# Editing an antibody Fv against an HNH endonuclease

The target is an HNH endonuclease: MKICTGCKESKPLNEFGNWKRSKDGKYPRCILCKRDYDKEYYKTNSNRAGYLKVAAKALTDRNQQWVWDYLLSHPCVDCGEPDPIVLEFDHVRGEKHNNISKMIRVNSLEMIQTEIAKCEVRCANCHRRVTYKRAGWFVGTATNIGM

The starting Fv, with VH and VL each numbered sequentially: VH: DVQLQESGPSLVKPSQTLSLTCSVTGDSFRKIVVSWIRKFPGNRLEYMGYVQYTGIPSYNPSLKSRISITRDTSKNQYYLDLNSVTTEDTATYYCANGIFKYWGQGTLVTVSA VL: DIVLTQSPATLSVTPGNSVSLSCRASQSVTLFLHWYQQKSHESPRLLIKAASSRMSGIPSRFSGSGSGTDFTLSINSVETEDFGMYFCQQDVDTPFTFGGGTKLEIK

All structures and outcomes described here come from model predictions, and none has been measured in an experiment.

1. What does VH Ile32Val + VL Lys49Met do to the starting design, the first parent? The pair is predicted to diminish binding and is dropped. In the parent, VH Ile32 in CDR-H1 only grazes target Gly80 and Pro82, while the framework residue VL Lys49 forms a salt bridge with target Glu120. The edited Fv cannot be placed reliably on the target. Uncharged methionine cannot keep that bridge, which is a plausible cause, although the two edits are not separated.

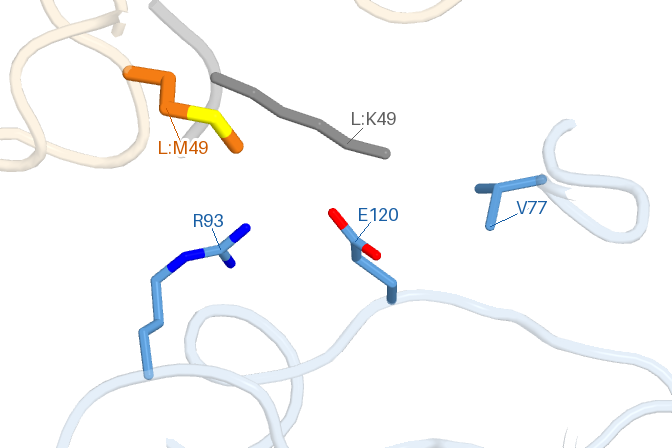
VL Lys49Met, with the old side chain in gray, the new one in orange, and target Val77, Arg93 and Glu120 in blue. Only one of the repeated predictions is pictured each time, with dashes for its possible hydrogen bonds; some don't hold up in repeat predictions, and the text doesn't count them.

2. How does VH Gly98Arg + VL Asp93Asn fare? This design is predicted to bind more tightly and becomes the parent. Glycine in CDR-H3 only brushes target Ser73 and Pro75, whereas arginine rests against Ser73 and hydrogen-bonds to it. In CDR-L3, VL Asp93 has no lasting contact, and asparagine lightly meets target Trp66. Elsewhere, VL Asp91 loses its hydrogen bond to target His74, and VL Lys49 comes near the similarly charged target Arg93. Either edit could be what outweighs these apparent costs.

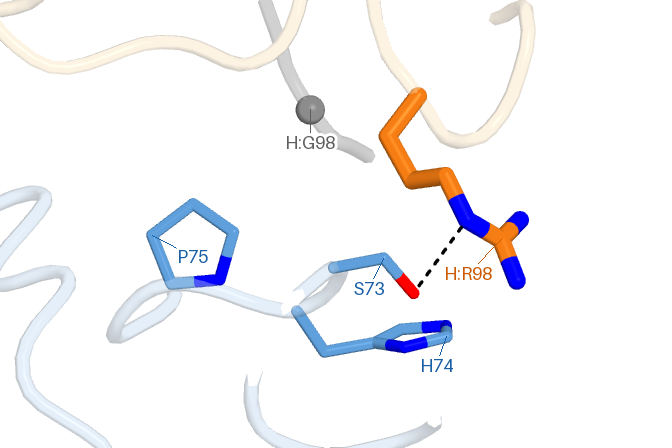
VH Gly98Arg with target Ser73, His74 and Pro75.

3. What follows from VH Tyr50Val + VL Leu31Met? The Fv is predicted to bind more weakly, so the parent stays. VH Tyr50 in CDR-H2 lies against target Ser73, a contact the shorter valine does not hold. In CDR-L1, methionine meets target Ala117 just as leucine does, but VL Ser53 loses its hydrogen bond to target Arg93. Either lost interaction may contribute.

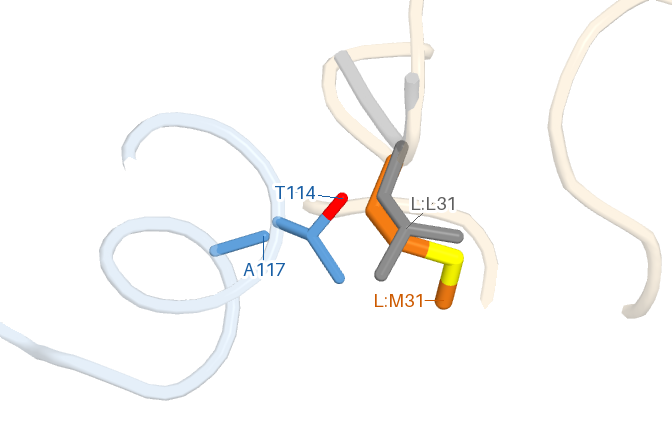
VL Leu31Met with target Thr114 and Ala117.

4. What is the effect of VH Arg98Asn? Predicted binding is about the same, and arginine is retained. Asparagine gives up the hydrogen bond and packing at target Ser73 and only skims Pro75 and Val77. The Fv shifts on the target, restoring the bond from VL Asp91 to target His74 while separating VL Val92 from target Gln113. Gains and losses may cancel, which suggests that arginine is not essential here.

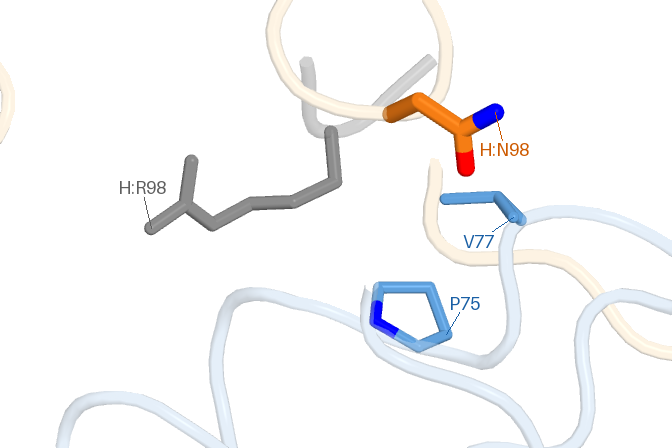
VH Arg98Asn with target Pro75 and Val77, the old binder superimposed on the new pose.

5. How does the Fv respond to VL Phe32Val? It is predicted to bind far more weakly, and the edit is discarded. The CDR-L1 phenylalanine sits against a largely hydrophobic, helical patch formed by target Trp66, Tyr70, Gln113, Ile116 and Ala117. With valine, no dependable arrangement of the complex emerges. Valine is also hydrophobic, but it is probably too short to fill this space.

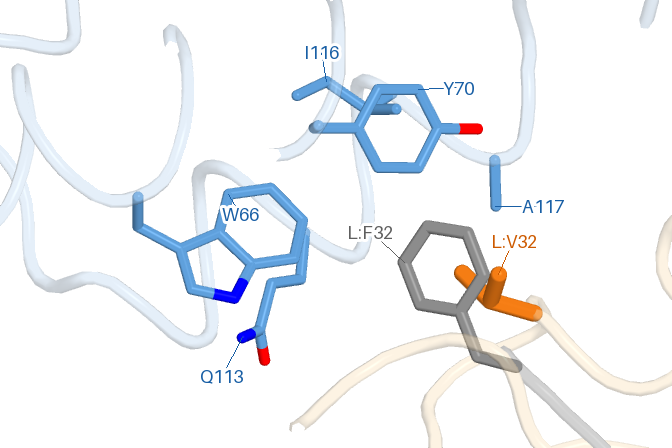
VL Phe32Val with target Trp66, Tyr70, Gln113, Ile116 and Ala117.

6. What happens with VL Thr30Arg? The edit is predicted to diminish binding sharply and is not kept. This CDR-L1 threonine nestles against target Glu110 and Gln113 on a helix. Arginine could in principle pair with the glutamate, yet the edited Fv has no reliable placement. The long side chain may not fit where threonine does, so a nearby opposite charge is no guarantee of a gain.

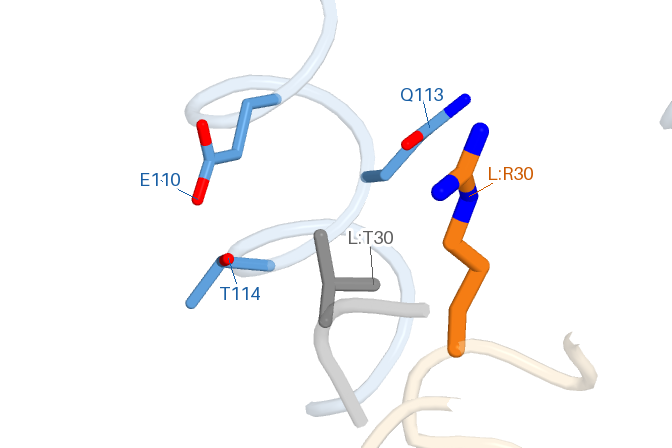
VL Thr30Arg with target Glu110, Gln113 and Thr114.

7. How does VH Val33Tyr compare with the parent? It is predicted to bind more weakly, so valine stays. In CDR-H1, valine contacts target Ser73 and Pro75, and tyrosine keeps both while reaching Pro82. VH Arg98 gains a hydrogen bond to the backbone of target Ser73, while VL Val92 loses contact with target Gln113. The contacts do not clearly explain the result, though the bulky ring may be hard to accommodate.

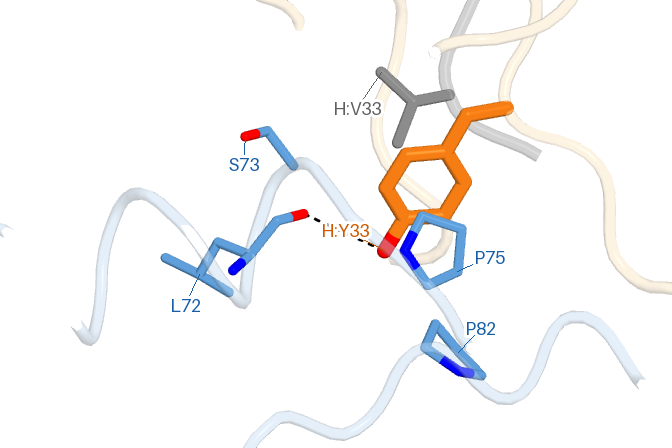
VH Val33Tyr with target Leu72, Ser73, Pro75 and Pro82.

8. What comes of VH Arg98Tyr + VL Lys49His? Together they are predicted to diminish binding greatly, and neither is carried forward. In the parent, VH Arg98 hydrogen-bonds to target Ser73, and VL Lys49 pairs with target Glu120 despite lying near target Arg93. The new complex is too uncertain for its contacts to be read. Histidine is shorter than lysine and mostly neutral, so a lost salt bridge would fit both this result and design 1, but the tyrosine may also contribute.

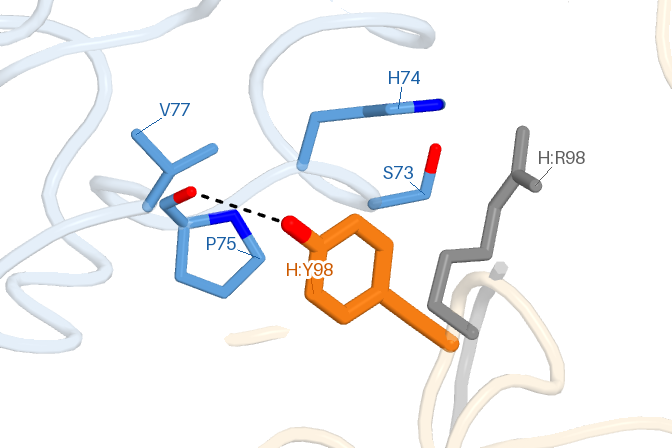
VH Arg98Tyr with target Ser73, His74, Pro75 and Val77.

9. Where does VH Val33Ile + VL Leu31Phe lead? The design is predicted to bind more weakly and is set aside. Isoleucine keeps valine's contacts with target Ser73 and Pro75. Phenylalanine keeps leucine's contact with target Ala117 and adds Thr114, and VH Arg98 gains a hydrogen bond to the backbone of target Ser73. These contacts do not account for the decline, and neither edit can be blamed alone.

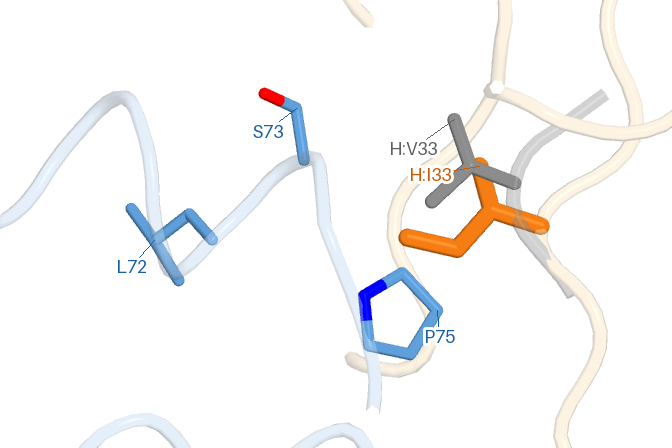
VH Val33Ile with target Leu72, Ser73 and Pro75.

10. What does VL Phe32Leu do? It is predicted to boost binding, and this design becomes the parent. Leucine holds on to target Trp66, Gln113 and Ala117 while giving up Tyr70 and Ile116. Elsewhere, VH Arg98 trades its hydrogen bond to target Ser73 for contact with Pro75, VL Asp91 regains its bond to target His74, VL Phe96 meets target Ser73, and VL Val92 leaves target Gln113. Leucine may reach far enough to cover the patch, unlike valine, while letting the Fv settle better than a rigid ring does.

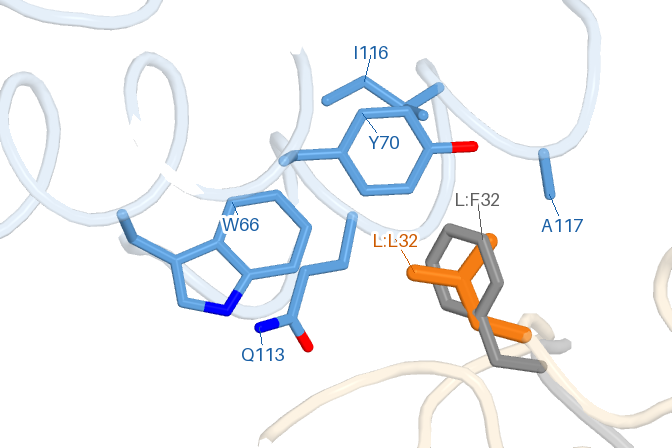
VL Phe32Leu with target Trp66, Tyr70, Gln113, Ile116 and Ala117.

11. How does VH Val33Leu turn out? The Fv is predicted to bind more tightly, and leucine is carried forward. In this parent valine contacts target Pro75, while leucine spans both Pro75 and Pro82, whose nonpolar rings suit an aliphatic partner. Tyrosine also reaches Pro82 in design 7 without benefit, so leucine's moderate size and flexibility probably matter more than that contact alone.

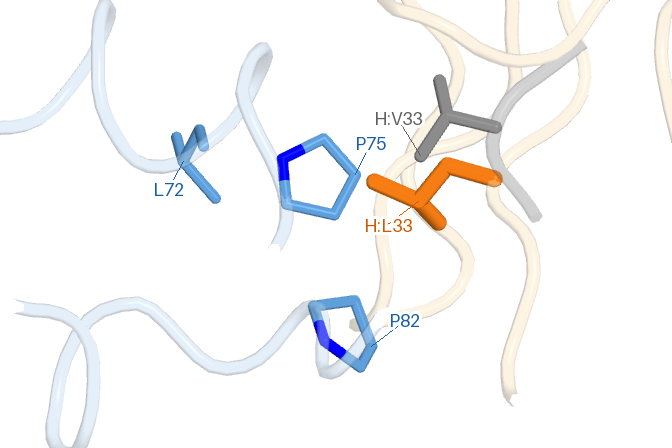
VH Val33Leu with target Leu72, Pro75 and Pro82.

12. What is the outcome of VL Phe96Ile? This CDR-L3 edit is predicted to boost binding and joins the parent. Phenylalanine leans on target Ser73, whereas isoleucine makes no persistent contact with the target. VL Asn93 also loses a hydrogen bond that it makes to target Trp66 in the parent. These losses leave the gain unexplained, although a smaller side chain might ease packing between VH and VL.

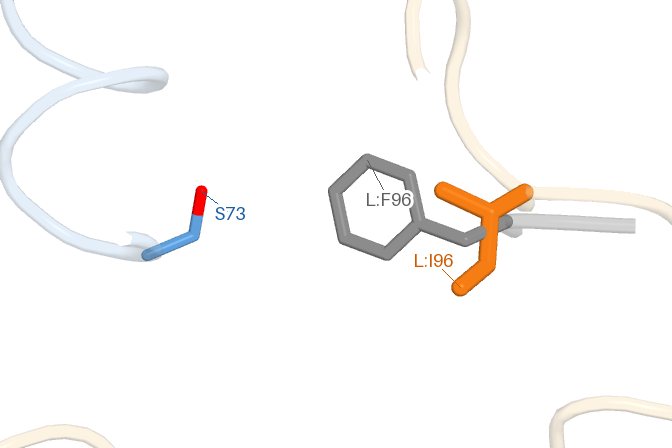
VL Phe96Ile with target Ser73.

13. What happens with VL Leu32Tyr? The design is predicted to bind much more weakly, so leucine remains. Leucine lies against target Trp66, Gln113 and Ala117. Tyrosine contacts Trp66, Tyr70 and Gln113 and hydrogen-bonds to the backbone of Gln113 and Ala117. Across the interface, however, VH Leu33 loses target Pro82, and VH Arg98 loses both target Pro75 and its bond to the Ser73 backbone. The larger, polar ring seems to gain local bonds at the expense of the VH fit.

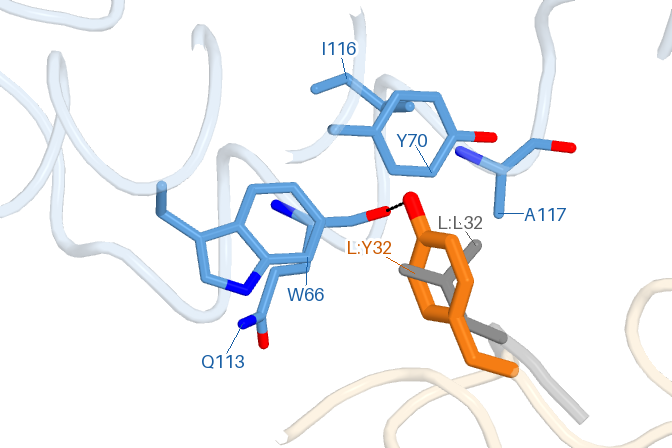
VL Leu32Tyr with target Trp66, Tyr70, Gln113, Ile116 and Ala117.

14. How does VH Ile99Gln fare? The edit is predicted to boost binding and is kept. In the parent, this CDR-H3 isoleucine has no stable hold on the target. Glutamine lies along target Val77 and hydrogen-bonds to the backbone of Pro75. VH Lys31 also gains a backbone-to-backbone bond with target Cys79, although VH Leu33 loses target Pro82. An amide can donate a hydrogen bond to this loop's carbonyl where a hydrocarbon cannot, which probably explains the gain.

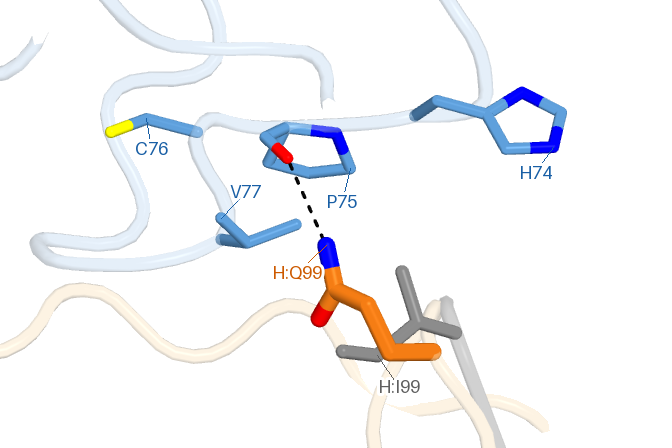
VH Ile99Gln with target His74, Pro75, Cys76 and Val77.

15. What results from VH Gln99Phe + VL Leu32Val? This Fv is predicted to bind far more weakly, and the parent stands. Glutamine engages target Pro75 and Val77, and leucine covers target Trp66, Gln113 and Ala117, but their replacements yield no trustworthy model of the complex. Phenylalanine cannot make glutamine's hydrogen bond. However, valine at VL position 32 is already very costly in design 5, so the phenylalanine's share is unknown.

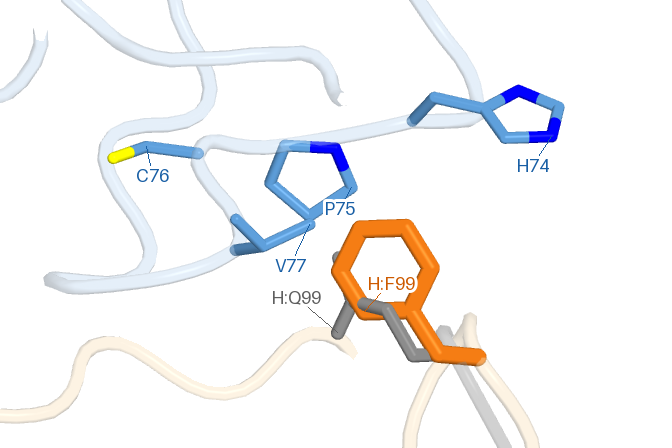
VH Gln99Phe with target His74, Pro75, Cys76 and Val77.

16. What does VH Arg98Gly + VH Gln99Thr do? The pair is predicted to diminish binding severely and is dropped. Arginine bonds to the backbone of target Ser73 and rests on Pro75, whereas glycine scarcely reaches either. Threonine contacts target Pro75 and Val77 but lacks glutamine's bond to the backbone. VL Asp91 gains packing with target His74, yet VH Lys31 lets go of target Cys79 and Gly80, and VH Gln52 of target Leu72. Shortening both CDR-H3 side chains appears to loosen the neighboring VH loops too.

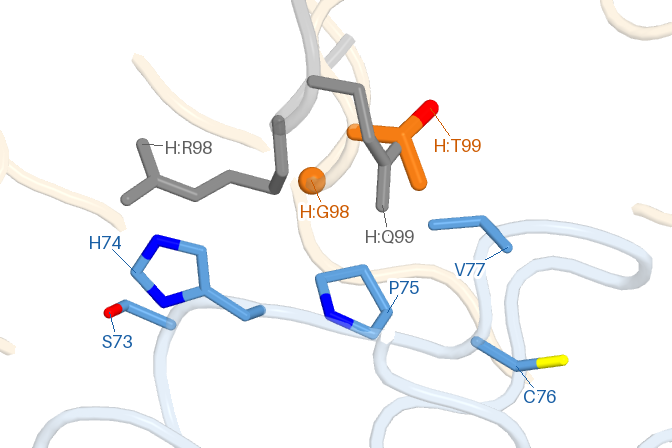
VH Arg98Gly + VH Gln99Thr with target Ser73, His74, Pro75, Cys76 and Val77.

The best overall is design 14, which has a confidently modelled interface and is predicted to bind far more tightly than the starting Fv. It carries VH Val33Leu + Gly98Arg + Ile99Gln and VL Phe32Leu + Asp93Asn + Phe96Ile.

Its sequence is: VH: DVQLQESGPSLVKPSQTLSLTCSVTGDSFRKILVSWIRKFPGNRLEYMGYVQYTGIPSYNPSLKSRISITRDTSKNQYYLDLNSVTTEDTATYYCANRQFKYWGQGTLVTVSA VL: DIVLTQSPATLSVTPGNSVSLSCRASQSVTLLLHWYQQKSHESPRLLIKAASSRMSGIPSRFSGSGSGTDFTLSINSVETEDFGMYFCQQDVNTPITFGGGTKLEIK

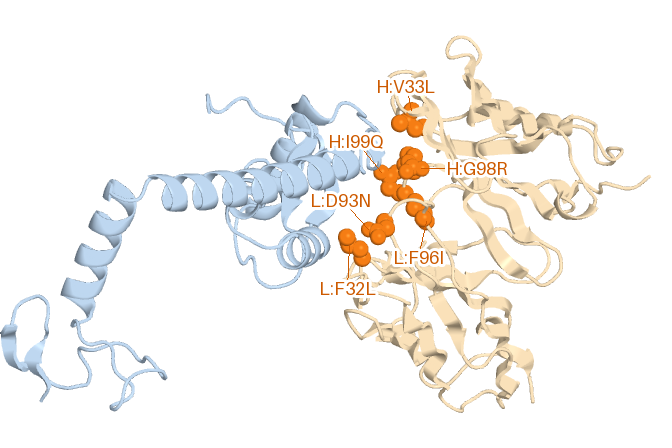
The whole final complex, with the target in pale blue, the binder in pale orange and the side chains that differ from the start as orange spheres.

Along target Leu72 to Pro84, the predictions favor hydrogen bonds to the backbone, supported by moderate nonpolar packing. VH Gln99 and VH Arg98 supply long donor side chains, although asparagine does about as well at position 98 in an earlier parent. Leucine is the favored residue at VH position 33, beside target Pro75. The unedited VH Arg30, Lys31, Gln52 and Tyr53 also hold this stretch, with a salt bridge from Lys31 to target Glu81 and a hydrogen bond from Tyr53 to target Asp83.

On the helical patch around target Trp66, Gln113 and Ala117, the predictions favor a medium-sized aliphatic leucine at VL position 32, with the compact VL Thr30 nearby. Isoleucine is preferred to phenylalanine at VL position 96. Polar links run from VL Lys49 to target Glu120, VL Ser53 to target Arg93, and VL Asp91 to target His74. Keeping VL Lys49, VL Leu31 and VH Tyr50 also looks favorable, though that evidence comes only from paired edits.

The predictions disfavor valine or tyrosine at VL position 32, arginine at VL position 30, tyrosine at VH position 33, and shortening VH positions 98 and 99 together. They favor side chains that let VH and VL sit well at the same time over bulkier ones that merely add local contacts.